Scientist: The target is Coenzyme PQQ synthesis protein D (PqqD) from Actinomycetes.

Target sequence: MILALADGVSFRQTNTGLVMLFNRVSGIMYELNETAAEIAKIVADGATRLDELVDRMCVAFDGDSALIGEDTRRFVSDFIKLGIVTAREGED

Starting minibinder: MNEREFILERLGKGESGSMEIEAKLAKKLVKRFYKEYVERKKKEEGKEELSEEELEEIAEIAFEEGMKKADEEEEKLKKEQ

Co-folded model of the target and the binder:
Amino acid sequence: MILALADGVSFRQTNTGLVMLFNRVSGIMYELNETAAEIAKIVADGATRLDELVDRMCVAFDGDSALIGEDTRRFVSDFIKLGIVTAREGED
Amino acid sequence: MNEREFILERLGKGESGSMEIEAKLAKKLVKRFYKEYVERKKKEEGKEELSEEELEEIAEIAFEEGMKKADEEEEKLKKEQ
Repeated sequence: MILALADGVSFRQTNTGLVMLFNRVSGIMYELNETAAEIAKIVADGATRLDELVDRMCVAFDGDSALIGEDTRRFVSDFIKLGIVTAREGED
Repeated sequence: MNEREFILERLGKGESGSMEIEAKLAKKLVKRFYKEYVERKKKEEGKEELSEEELEEIAEIAFEEGMKKADEEEEKLKKEQ
């Protein structure tokens, strides 16, 4: 599974720490928590395999890798349902 | 009508809303900039209506500038404290 931001979705972060996604088609702005922001940052930087995303999340956050992985997959599922991330078939 | 609603949603659990004031300011600025830029573009091109593609482009510009302005205002508040 290869992940990318959906067409029309932008990622921005401020110097003061605000992290947001914006869907210019829908007009919906998403304020992201720390976990969601890191996922969005990685995917916004370029098309990303889901297994690579999980590995990078485990590097970025302290804790049980299995729990981080589960959390990451849940956020990705939510992002896809909201139409802010797209997934295509690929090596996973 | 060239109206576009801007909706602010929060993604994630917990106390991530510490940036709530800046996020609300950003939304307000984005909406204001969007309206201004739509009207400016209509005048420049002599149109009563803009295409959806034009509106999407303006919305993206408004988002970028609204985020920048909100950042600047938050930095000012921190210095005043």

Every structure and binding effect here is computed rather than measured.

What happens with the binder swaps R4→F, L11→Q, K13→R and E60→D? L11 rests against target Y30, L32, F79 and L82, while the other three make hydrogen bonds.

Colleague: They are expected to reduce affinity sharply. No reliable complex emerges. Polar glutamine probably suits that hydrophobic patch poorly, though any of the swaps could contribute.

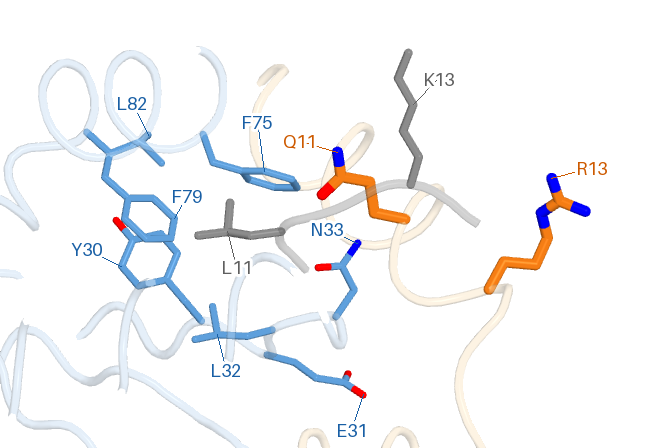
L11→Q and K13→R overlaid on the parent's pose near target Y30, L32, N33 and F79, with old side chains gray, new ones orange and target residues blue. Each close-up shows one of several predicted models, with close polar atoms joined by dashes; the discussion ignores those that don't recur across predictions.

Scientist: And V30→I with D71→K? V30 touches target M29, and D71 hydrogen-bonds to target N15 and T16.

Colleague: A large loss of affinity is expected, and the binding pose is uncertain. A long, positive lysine may fit badly where aspartate accepted hydrogen bonds.

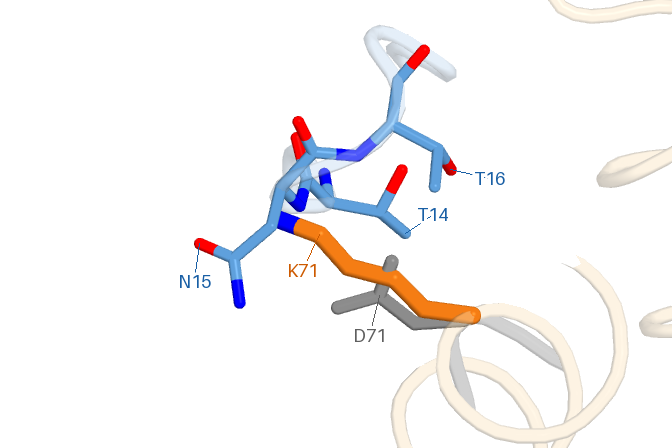
D71→K overlaid on the parent's pose beside target T14, N15 and T16.

Scientist: What about G12→A, E22→D, E64→T and E74→Y? On the target, G12 grazes N33, E22 hydrogen-bonds to T14 and T16, E64 forms a salt bridge with R12, and E74 touches T16.

Colleague: This variant is expected to reduce affinity. A12 and Y74 meet target N33 and T16 respectively, but the shorter D22 loses its hydrogen bonds, and T64 trades the salt bridge for a hydrogen bond. Those polar losses may be responsible.

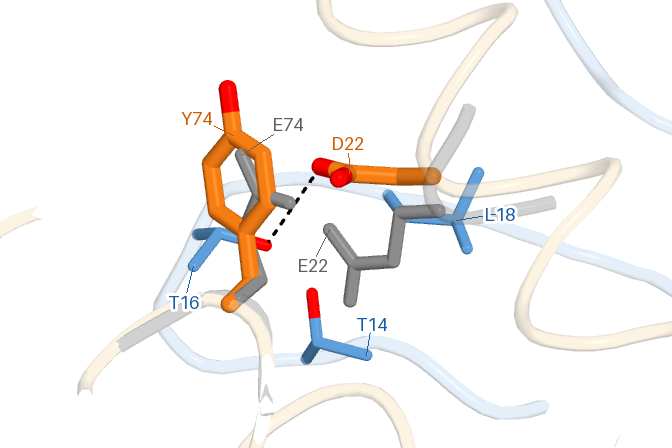
E22→D and E74→Y near target T14, T16 and L18.

Scientist: How do F6→V, M67→Q and E74→P fare? F6 lies against target F22, M67 against target R12, L18 and M20, and E74 against target T16.

Colleague: Affinity is expected to fall steeply. There is no dependable pose to inspect, but proline could disrupt the binder's second helix, and the other swaps remove hydrophobic surface.

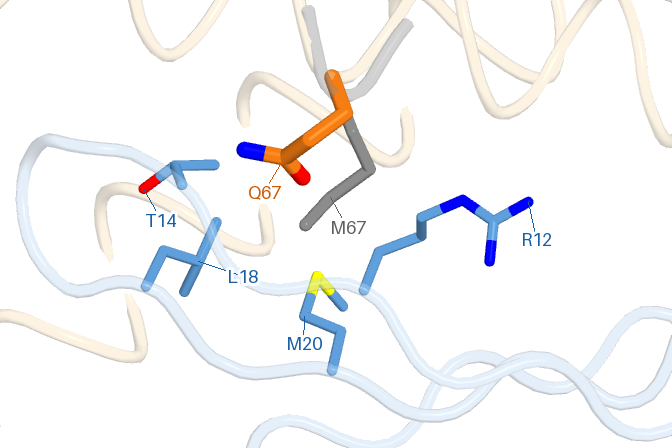
M67→Q overlaid on the parent's pose among target R12, L18 and M20.

Scientist: And L11→I, E15→S, E56→Q and E60→Q? L11 occupies the hydrophobic patch, E15 has no stable contact, E56 touches target R24 and V25, and E60 hydrogen-bonds to target S10.

Colleague: Together they are expected to enhance affinity, so this becomes the parent sequence. I11 additionally reaches target F75, S15 brushes target E31, and both glutamines preserve the earlier contacts. Isoleucine's preference for strands may help, as may shedding negative charge near target E31.

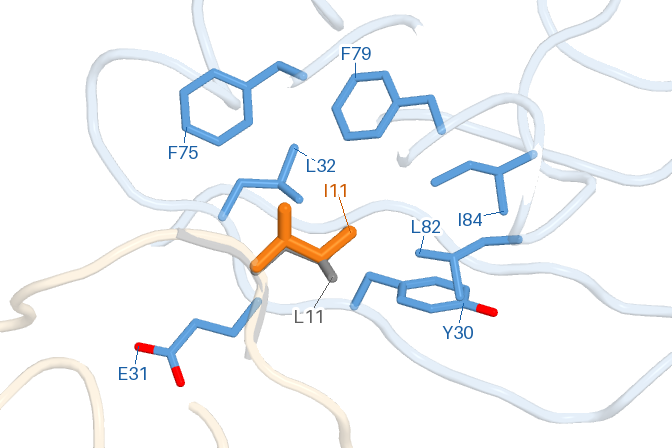
L11→I among target Y30, L32, F75, F79 and L82.

Scientist: What of I7→L and S15→R? I7 pairs its backbone with target G27 and M29, and S15 sits near target E31.

Colleague: Expected affinity is essentially unchanged, and the parent sequence stays. L7 keeps the pairing. R15 gains a salt bridge with target E31, perhaps offset by binder K27 losing contact with target M29.

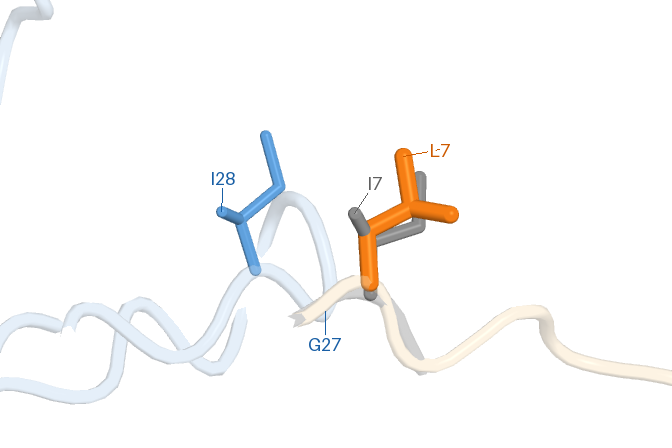
I7→L beside target G27 and I28.

Scientist: How about R4→I, E9→V and E80→A? R4 hydrogen-bonds to the backbone of target V25, E9 lies over target I28 and Y30, and E80 makes no lasting contact.

Colleague: Enhanced affinity is expected, and all three enter the parent sequence. I4 loses the hydrogen bond, A80 stays clear, and V9 keeps the same neighbors. The contacts don't explain the gain, though valine plausibly suits both the strand and its nonpolar surroundings.

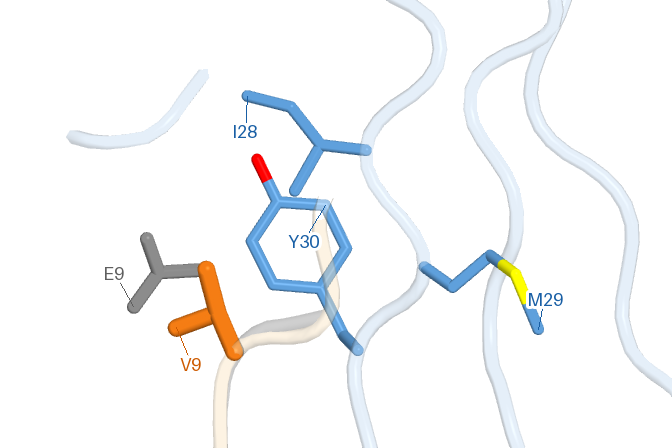
E9→V against target I28, M29 and Y30.

Scientist: And E22→L with D71→K? Both original residues hydrogen-bond to the target's T14 to T16 stretch.

Colleague: That pair is expected to reduce affinity greatly. L22 only touches target L18, while K71 bonds to target N15 but loses T16 and the backbone bonds. Thinning the polar network from both sides is the likely cost.

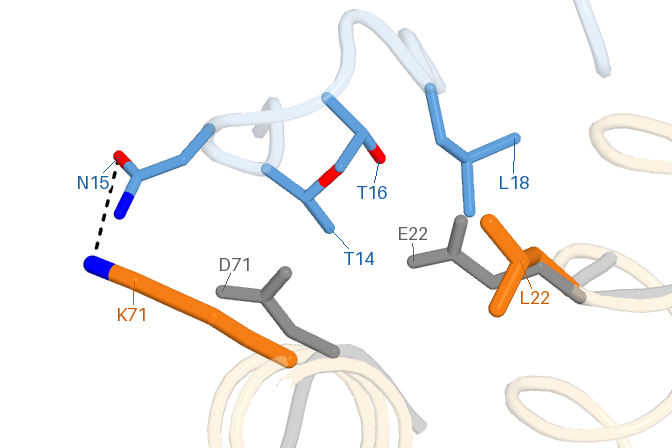
D71→K and E22→L around target T14, N15, T16 and L18.

Scientist: What comes of I4→Q, E5→D, L8→M and Q56→W? I4 and E5 skim target G27, L8 touches target M29, and Q56 meets target R24 and V25.

Colleague: Much lower affinity is expected, with no trustworthy pose. Tryptophan might crowd that target loop, but its effect can't be separated from the others.

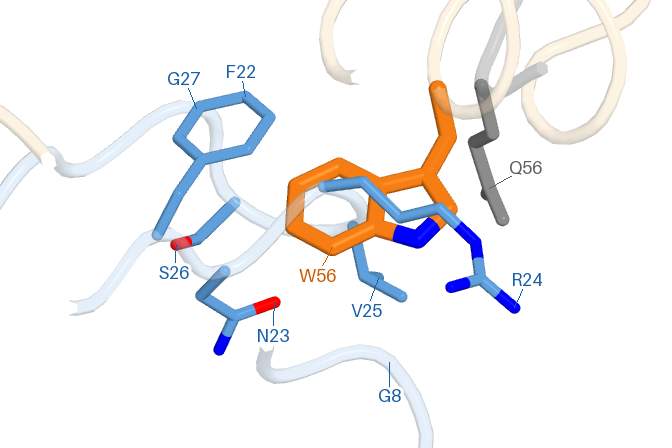
Q56→W overlaid on the parent's pose near target F22, R24 and V25.

Scientist: And L8→F with D71→E? L8 contacts target M29, and D71 bonds to target N15 and T16.

Colleague: These are expected to reduce affinity. F8 still meets target M29, while E71 gains a salt bridge with target R12 but loses its bonds to T16. The longer acid may fit the loop less well, or the phenylalanine may be too bulky.

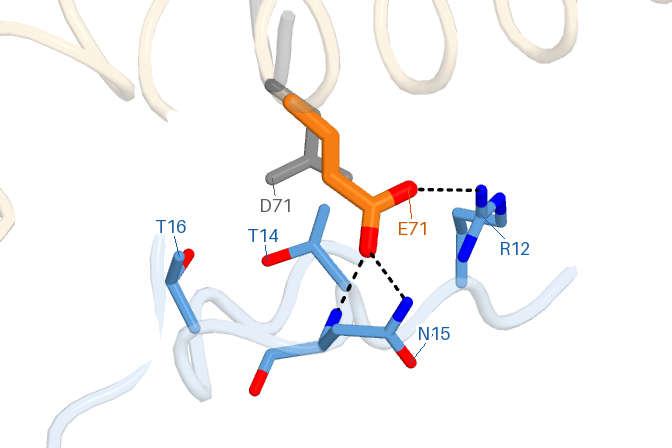
D71→E with target R12, T14, N15 and T16.

Scientist: What about M19→D and D71→G? M19 touches target G17, next to the loop that D71 bonds to.

Colleague: Predicted affinity holds about level, so the parent sequence is kept. Both new residues make only glancing contact, while binder E22 and M67 settle against target T14. D71's bonds therefore look dispensable here, and an ill-fitting side chain may cost more than having none.

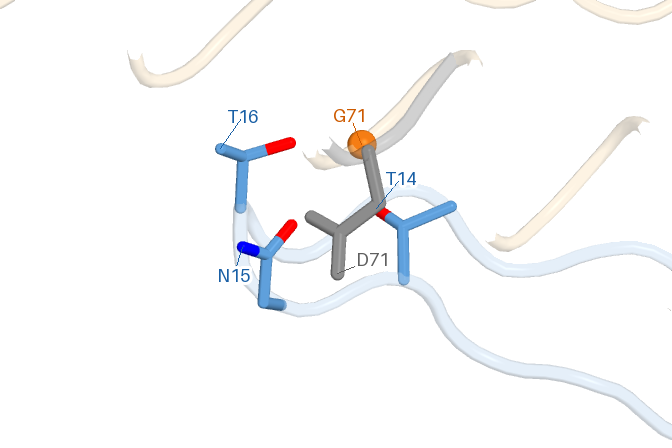
D71→G beside target T14, N15 and T16.

Scientist: How do E5→Y, I11→F and E20→V do? E5 grazes target S26 and G27, I11 contacts target Y30, L32 and F75, and E20 grazes target E31.

Colleague: They are expected to reduce affinity substantially. Y5 and V20 remain peripheral. F11 reaches further, to target A36, D78, F79 and L82, but leaves Y30. Its broader contact doesn't explain the loss, although the ring may be too large to sit comfortably.

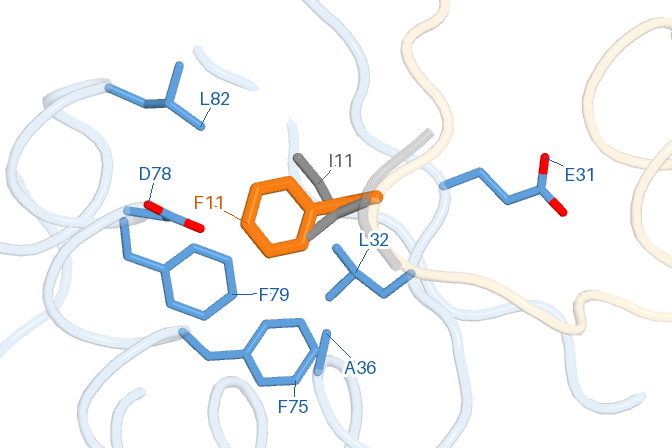
I11→F among target L32, A36, F75, D78, F79 and L82.

Scientist: And F6→L, L8→V and K78→S? They touch target F22, M29 and, faintly, T16, respectively.

Colleague: A steep drop in affinity is expected. L6 and V8 keep their partners and S78 loses its own. Elsewhere, binder A23 and M67 lose target E31 and L18, respectively. Smaller side chains may subtly change how the binder sits.

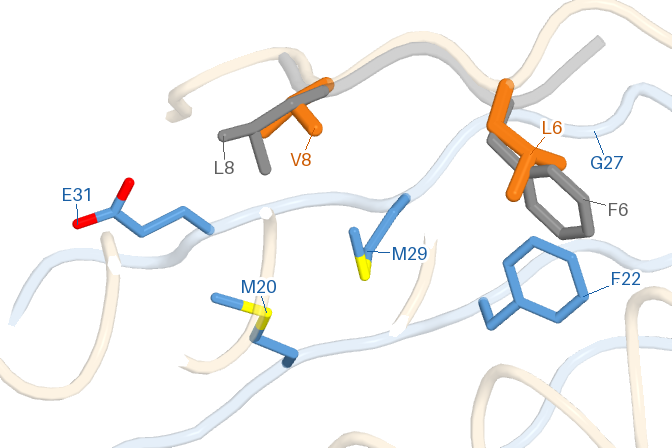
F6→L and L8→V near target F22, G27 and M29.

Scientist: What about M19→F, E22→N and D71→N? M19 meets target G17, and the two acids hydrogen-bond along target T14 to T16.

Colleague: This variant is expected to reduce affinity markedly. F19 shifts to target L18, N22 loses its hydrogen bonds, and N71 bonds only to the backbone of target N15. The amides seem poor substitutes for the acid pair, though the ring could also contribute.

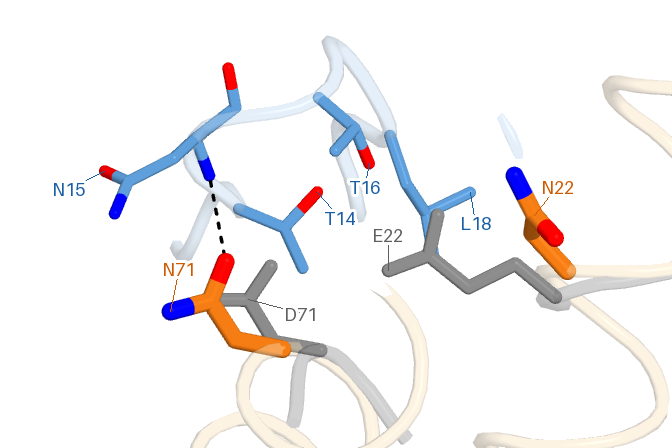
D71→N and E22→N around target T14, N15, T16 and L18.

Scientist: And M19→L with E74→M? M19 touches target G17, and E74 touches target T16.

Colleague: The pair is expected to enhance affinity and joins the parent sequence. L19 covers both target G17 and L18, and M74 stays against target T16. Nonpolar packing around the intact hydrogen bonds probably helps.

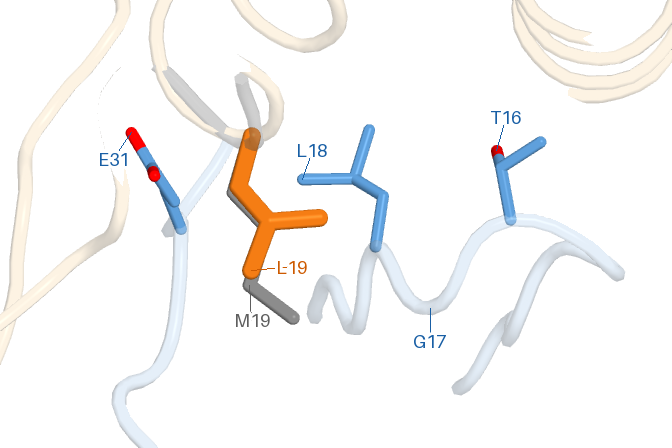
M19→L near target T16, G17, L18 and E31.

Scientist: How about I4→L and K13→S? I4 skims target R24, S26 and G27, and K13's backbone bonds to target N33.

Colleague: No real change in affinity is expected, and the parent sequence stands. L4 rests on target G27, and S13 retains the backbone bond, which presumably doesn't need lysine.

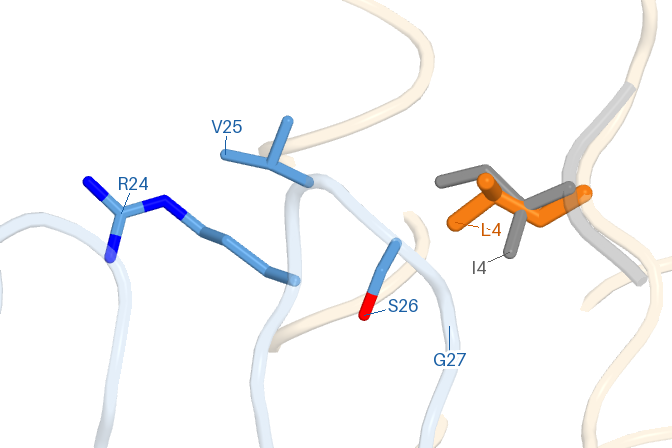
I4→L beside target R24, V25, S26 and G27.

Scientist: Which design comes out best overall?

Colleague: The one carrying R4→I, E9→V, L11→I, E15→S, M19→L, E56→Q, E60→Q, E74→M and E80→A. It is expected to have far higher affinity than the start, and its interface is confidently modelled.

Final sequence: MNEIEFILVRIGKGSSGSLEIEAKLAKKLVKRFYKEYVERKKKEEGKEELSEEELQEIAQIAFEEGMKKADEEMEKLKKAQ

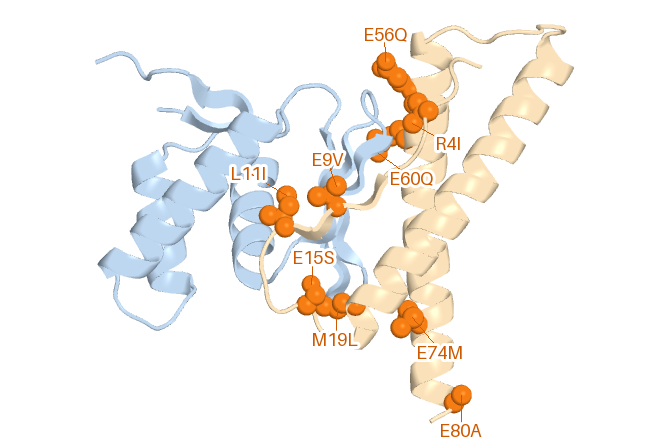
The final complex, with the target pale blue, the binder pale orange and side chains that differ from the start as orange spheres.

Scientist: So what does this target want from a binder?

Colleague: The predictions favor a binder strand, residues 7 to 11, pairing its backbone with target G27 to N33. Compact, branched side chains suit it: V9 over target I28 and Y30, and I11 against target Y30, L32, F75 and F79. Binder F6, L8, F63 and M67 cover the hydrophobic surface formed by target L18, M20, F22 and M29, although F63 was never varied.

Around target T14 to L18, they favor hydrogen bonds from binder E22 and D71, flanked by nonpolar L19 and M74, with binder E64 pairing with target R12 nearby. Glycine at 71 appears tolerable.

They disfavor variants with glutamine or phenylalanine at binder position 11, smaller residues at 6, replacements for E22, lysine, glutamate or asparagine at 71, tryptophan at 56, or proline at 74. Because every swap came with others, each of these preferences remains an inference.